# Shaping a minibinder against a diguanylate cyclase domain

An isoleucine sits on a helix of the target, offering a greasy side chain right beside a charged arginine. The target is a diguanylate cyclase (GGDEF) domain protein from Roseburia, and its designed partner is a 68-residue minibinder.

Target sequence: MKMEEKAATDEMTGLYNKNKLLATIEKKTYDYQQVAIVYWDINRLKYVNDTYGHFAGDQMIVKVAQSIRIALGDAGMAFRYGGDEMLALIPGGTGETAEKMIKTWKQTLAAVQVDCEIPISAAVGYAIGEHEKLKNVIAEADRNMYACKHAGRNSTEK

Starting binder: MPDYHDKFFENLSHKQISALVDIFIANNPEIKDKEKKIEAFKKFAKPFNEESQKEMIEVFKEKLKERQ

The two are predicted to dock like this:
């Protein structure tokens, strides 16, 4: 195991960490121009921590991360950006790619929580853009996630 | 290629693995050839550690037999 991989990885979830994301944003050479960004915010994490303790909240974080990693496969990179925020970068991704990944992720989240007493959900949004403007694409995905969160509160989309 | 942590997979129960296999089957109905289905499923299972991949493949093969 390499020290560079430990420095790039979030120990709790096994996803890439924020430092790896920042390095990816600064990368000057890439094989793709278009990128899809999917952005998640875990619902009710503070409530779960306050009500059931931090172990329960940590399990919520781990299961959302697991479901993202499984749904993404080898199509891209997944990162834990903050305590309750996660992001996937899909090289060459389109709106169709992002929507398919999100559909699979919702199914996978349901699968990884079949044994859980506390329901787990996260708000999700995505954006498409160019790697050269990756910070802008991430900000747009975040705004889209936030807009969905307030419009439907984890409701099923039509 | 992303090289994710092995701990990531160790937390999945047999019940969770069975549910994931069902998701794969439901999402890939167009693959009719048994050998091609197995190869596609191996790609789906590839991010997991070797012991977990073995269990996933075993469960997948059992579910294919039930659908024959």

All structures and effects here come from comparing computed models, and none is measured.

That isoleucine is target I70. Binder F44 and F48 rest against it, while binder P47 meets the neighboring R69. The binder's first helix follows the target from Q107 to D115. Each mutant is made from the template, meaning the best design so far, and mutations always refer to the binder.

## The third helix and the N-terminal loop

If F60L is introduced, the predicted verdict for binding is essentially no change. Neither phenylalanine nor leucine at this third-helix position keeps contact with the target. A salt bridge between binder K15 and target D115 disappears at no apparent cost, and the starting design remains the template.

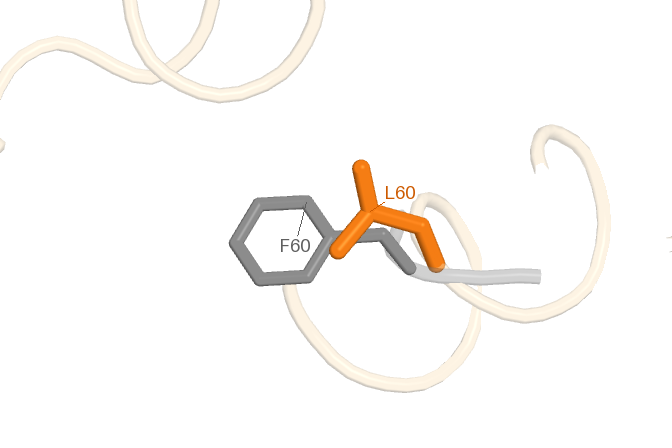
F60L, with the old side chain gray and the new one orange; target residues, blue in these close-ups, are too distant to appear here. In every panel, a dashed line is a polar contact in that particular model; the text counts only contacts that most of the models share.

Honestly, the D3W+F8L mutant looks like a wash in the models. Neither loop position has a lasting contact beforehand. Afterward W3 still has none, and L8 only grazes target M12 and V62 in a shifted pose that again lacks the K15 salt bridge. Neither mutation is kept.

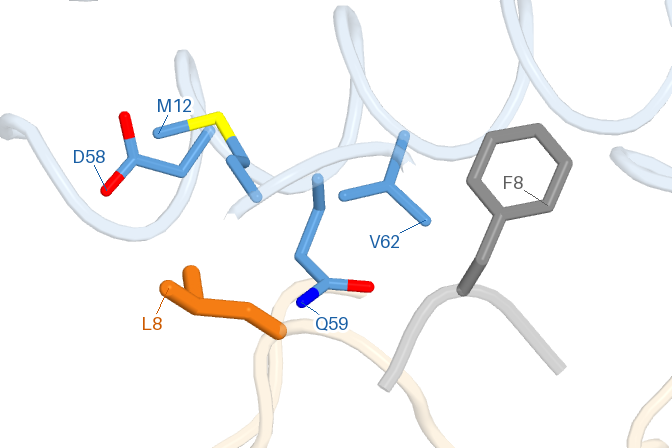
F8L near target M12, D58, Q59 and V62, with the old binder laid onto the new pose.

D6K leaves the binder's predicted hold on the target tighter than the template's. The aspartate has no stable partner, whereas the lysine hydrogen-bonds to the backbone of target E11, lies against G14, and uses its own backbone to bond with R69. Lysine is long and can donate hydrogen bonds to a backbone carbonyl, which probably helps fasten the binder's loop to the target's. Although the K15 salt bridge is lost, D6K joins the template.

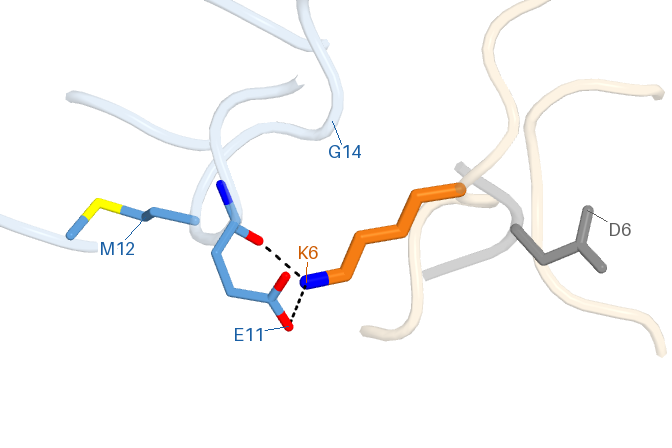
D6K beside target E11, M12 and G14.

With F8Q, the computed verdict is impairment. In the new template, binder F8 nestles against target Q66, R69 and I70, but the mutant cannot be placed reliably. Polar glutamine is presumably a poor cover for the isoleucine and the carbon stretches of its neighbors. The earlier tolerance of leucine comes from a design in which F8 is not yet engaged.

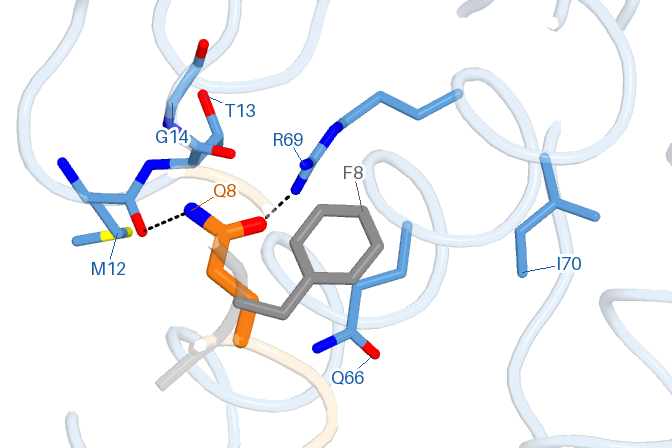
F8Q with target residues including Q66, R69 and I70.

## The first helix and the loop before it

Frankly, K15Y looks like a large step backward in the prediction. This first-helix lysine only brushes target V114 and D115, and the tyrosine mutant has no trustworthy pose. Losing a positive charge near D115 may matter, but such light contacts do not explain so large a drop.

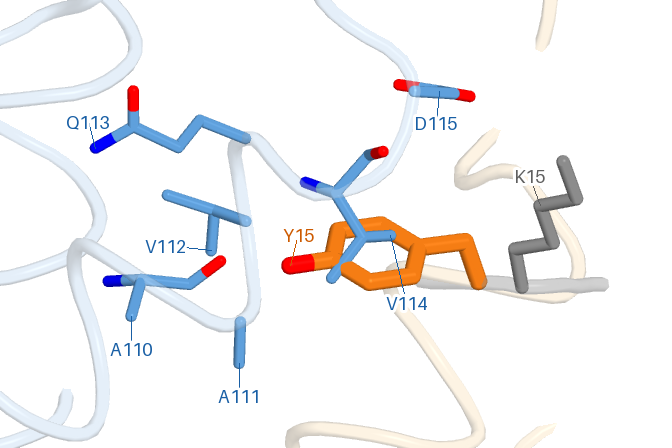
K15Y laid onto the earlier pose, beside target A110 through D115.

F8Q+A19S loosens the modelled hold. The pose shifts, and Q8 loses the phenylalanine's contacts with target Q66, R69 and I70. On the first helix, S19 sits against target A111 as alanine does. Since F8Q is unfavorable alone, it could account for the result without any harm from the serine.

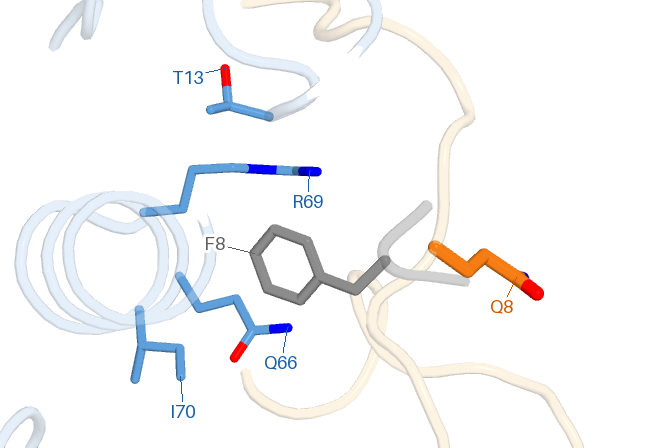
F8Q in the double mutant, with target T13, Q66, R69 and I70.

If Y4R is introduced, binding is expected to suffer. In the binder's loop, Y4 lies against target L15, Y16 and R69 and hydrogen-bonds to the backbone of A78. Arginine maintains none of this. The niche likely suits a flat ring with a polar tip better than a flexible cation, particularly beside positively charged R69.

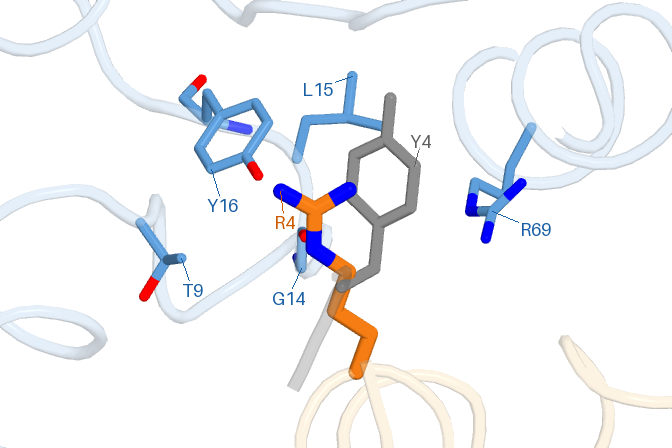
Y4R near target L15, Y16 and R69, with the old binder laid onto the new pose.

The D3M+Q16N mutant looks like a step backward in the models. The backbone hydrogen bond from binder D3 to target Y16 vanishes, and the pose moves. On the first helix, N16 keeps glutamine's packing and backbone bond with target V112 and loses the packing on V114, while adding bonds to K63, D115 and the A111 backbone. Binder L20 also gains contact with target I70 and T108. New contacts evidently do not guarantee a better design, though neither mutation can be blamed alone.

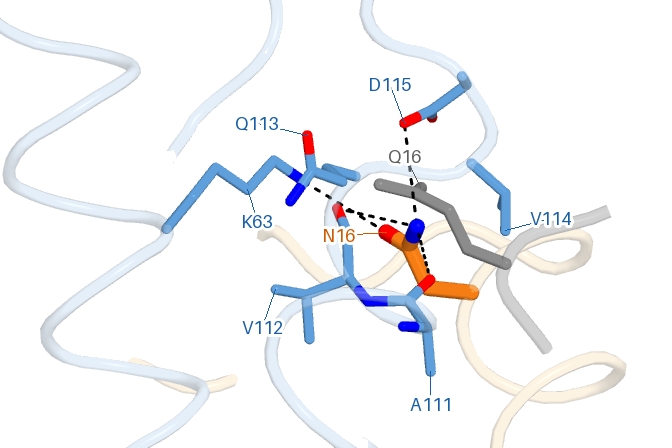
Q16N with target K63 and A111 through D115.

L20M leaves the predicted grip looser. Leucine on the first helix sits against target A111, while methionine merely skims I70, A111 and V112. Both are hydrophobic, so shape is the likely difference: branched leucine may fill this space better than a slender, flexible chain.

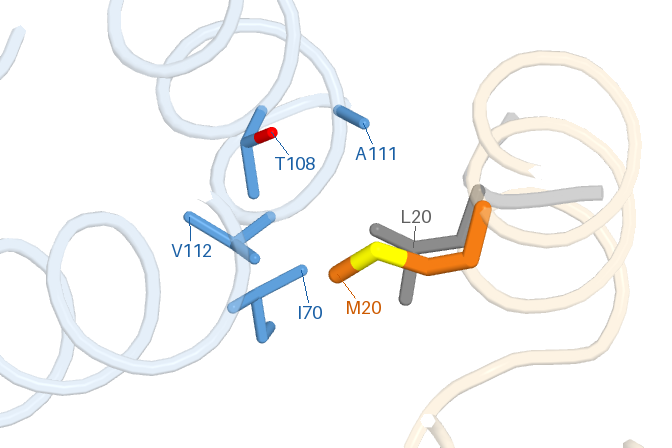
L20M among target I70, T108, A111 and V112.

For Q16G, the modelled verdict is weaker binding. Glutamine bonds to the backbone of target V112 and leans on V112 and V114, whereas glycine hardly reaches A111 and V114. A new bond from binder K6 to the backbone of target M12 does not compensate. The missing side chain is the simplest explanation, and glycine may also destabilize the helix.

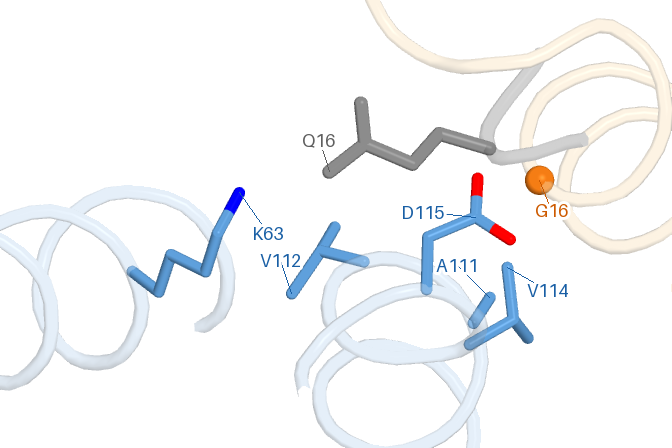
Q16G with target K63, A111, V112, V114 and D115.

Honestly, Y4F+H5F looks like a major predicted setback, with no dependable pose. Phenylalanine keeps the ring of Y4 but lacks the hydroxyl that can bond to the backbone of target A78. Next along the loop, H5 lightly touches target E5, an acidic neighbor that offers little to a phenyl ring. Either mutation, or both, could be responsible.

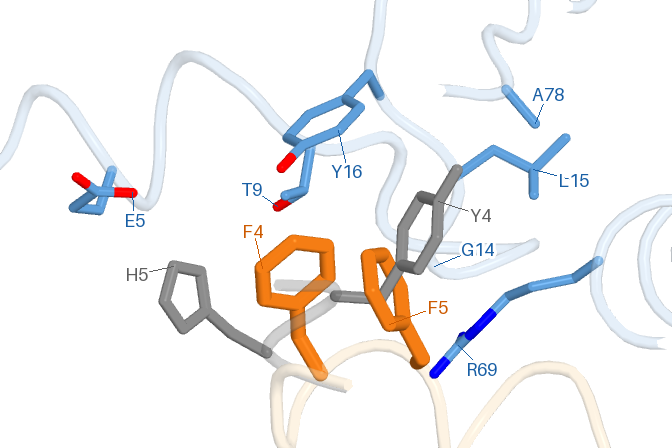
Y4F+H5F laid onto the earlier pose, with target residues including E5, Y16, R69 and A78.

D3Y+A19V leaves the computed hold far looser. In the template, the D3 backbone bonds to target Y16 and A19 meets target A111, but the mutant's placement is too uncertain to read contacts from. Valine may crowd the helix contact, or tyrosine may disturb the loop; this pair cannot separate the two ideas.

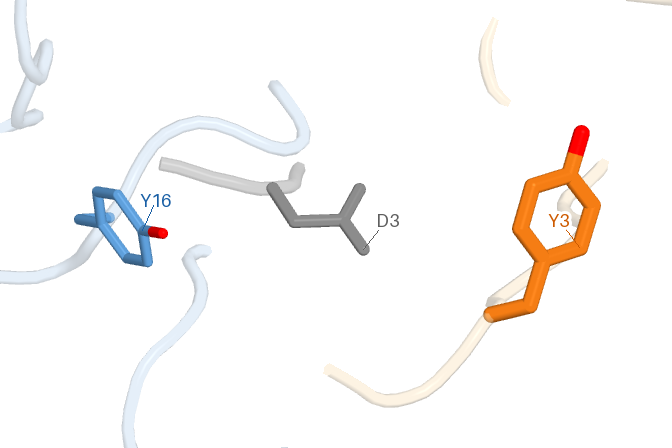
D3Y laid onto the earlier pose, beside target Y16.

## The helical faces around target Q107 and I70

If I23V is introduced, the predicted verdict is improvement. Both residues rest on target Q107 from the binder's first helix, so the contacts do not explain the gain. Valine is one carbon smaller and may simply fit more comfortably. The template now carries D6K+I23V.

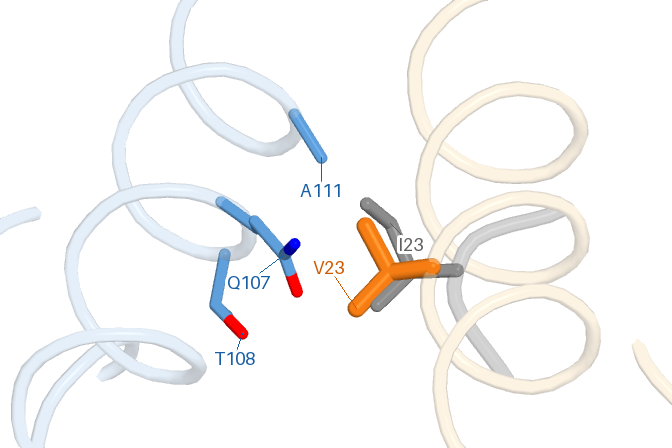
I23V beside target Q107, T108 and A111.

The F44W+R67Q mutant looks like an improvement in the models. On the second helix, tryptophan covers target I70 as phenylalanine does, while position 67 on the third helix has no lasting contact in either form. A broader ring over the isoleucine is a plausible cause, but neither mutation is tested alone. Both enter the template.

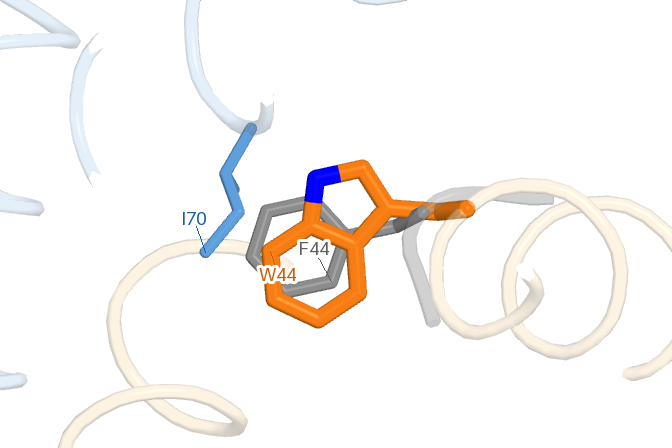
F44W beside target I70.

N27W leaves the expected hold much looser. Asparagine on the first helix hydrogen-bonds to target Q107; tryptophan gives that up to lie against target K100 and T104. Elsewhere, binder P2 gains contact with target Y16. The added surface seems a poor trade for a compact polar partner to Q107.

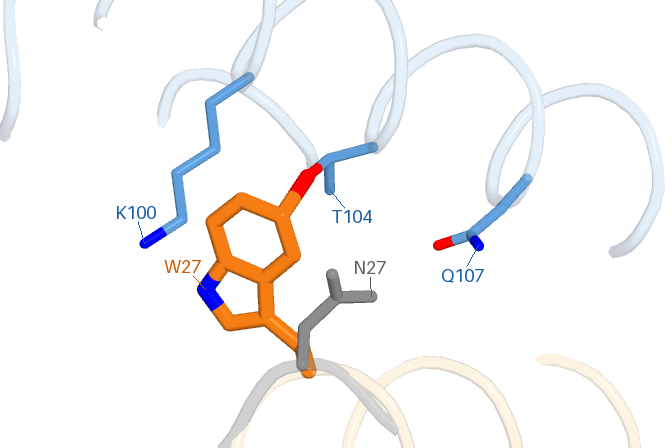
N27W with target K100, T104 and Q107.

With A19K+P47L, the computed verdict is impairment. K19 retains contact with target A111 and extends to V114, which binder K15 now also meets. In the loop after the second helix, P47 only grazes target R69, and L47 is similarly tentative with R69, I70 and G73. Crowding at position 19 or the loss of proline's rigidity might be responsible, but the contacts do not settle it.

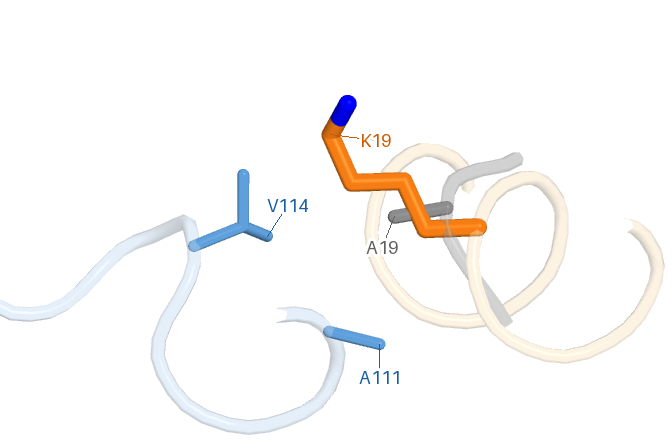
A19K beside target A111 and V114.

## The whole interface

The best design is D6K+I23V+F44W+R67Q. It is predicted to bind far better than the starting design, and its interface is modelled with confidence.

Final binder: MPDYHKKFFENLSHKQISALVDVFIANNPEIKDKEKKIEAFKKWAKPFNEESQKEMIEVFKEKLKEQQ

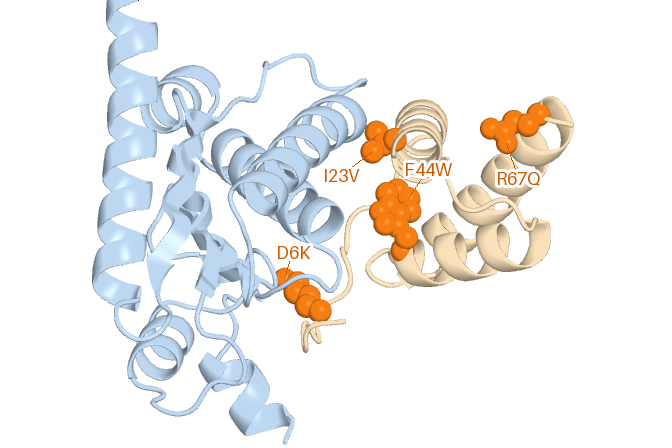
The final complex, with the target pale blue, the binder pale orange, and side chains that differ from the start as orange spheres.

The predictions favor a binder whose N-terminal loop is anchored to the target. That means lysine at position 6 reaching the backbone of target E11, tyrosine at 4 against target L15, Y16 and R69, and phenylalanine at 8 over target Q66, R69 and I70. Aromatic rings at binder positions 44 and 48 also cover I70. The final model adds salt bridges from binder E10 to target K63 and from binder K43 to target D74, though no mutant probes them.

Along the first helix, the models prefer glutamine at 16 for the backbone of target V112, leucine at 20 against target A111, and compact valine at 23 with asparagine at 27 for target Q107. Lysine is worth keeping at 15. Alanine is the cautious choice at 19, although its replacements appear only alongside other mutations.

The predictions argue against putting glutamine or arginine in place of the loop's aromatic anchors, stripping the side chain from position 16, and placing bulky rings at 15 or 27. They favor small, well-fitted side chains and specific hydrogen bonds along the target's Q107 helix, with broad aromatic surfaces around its I70.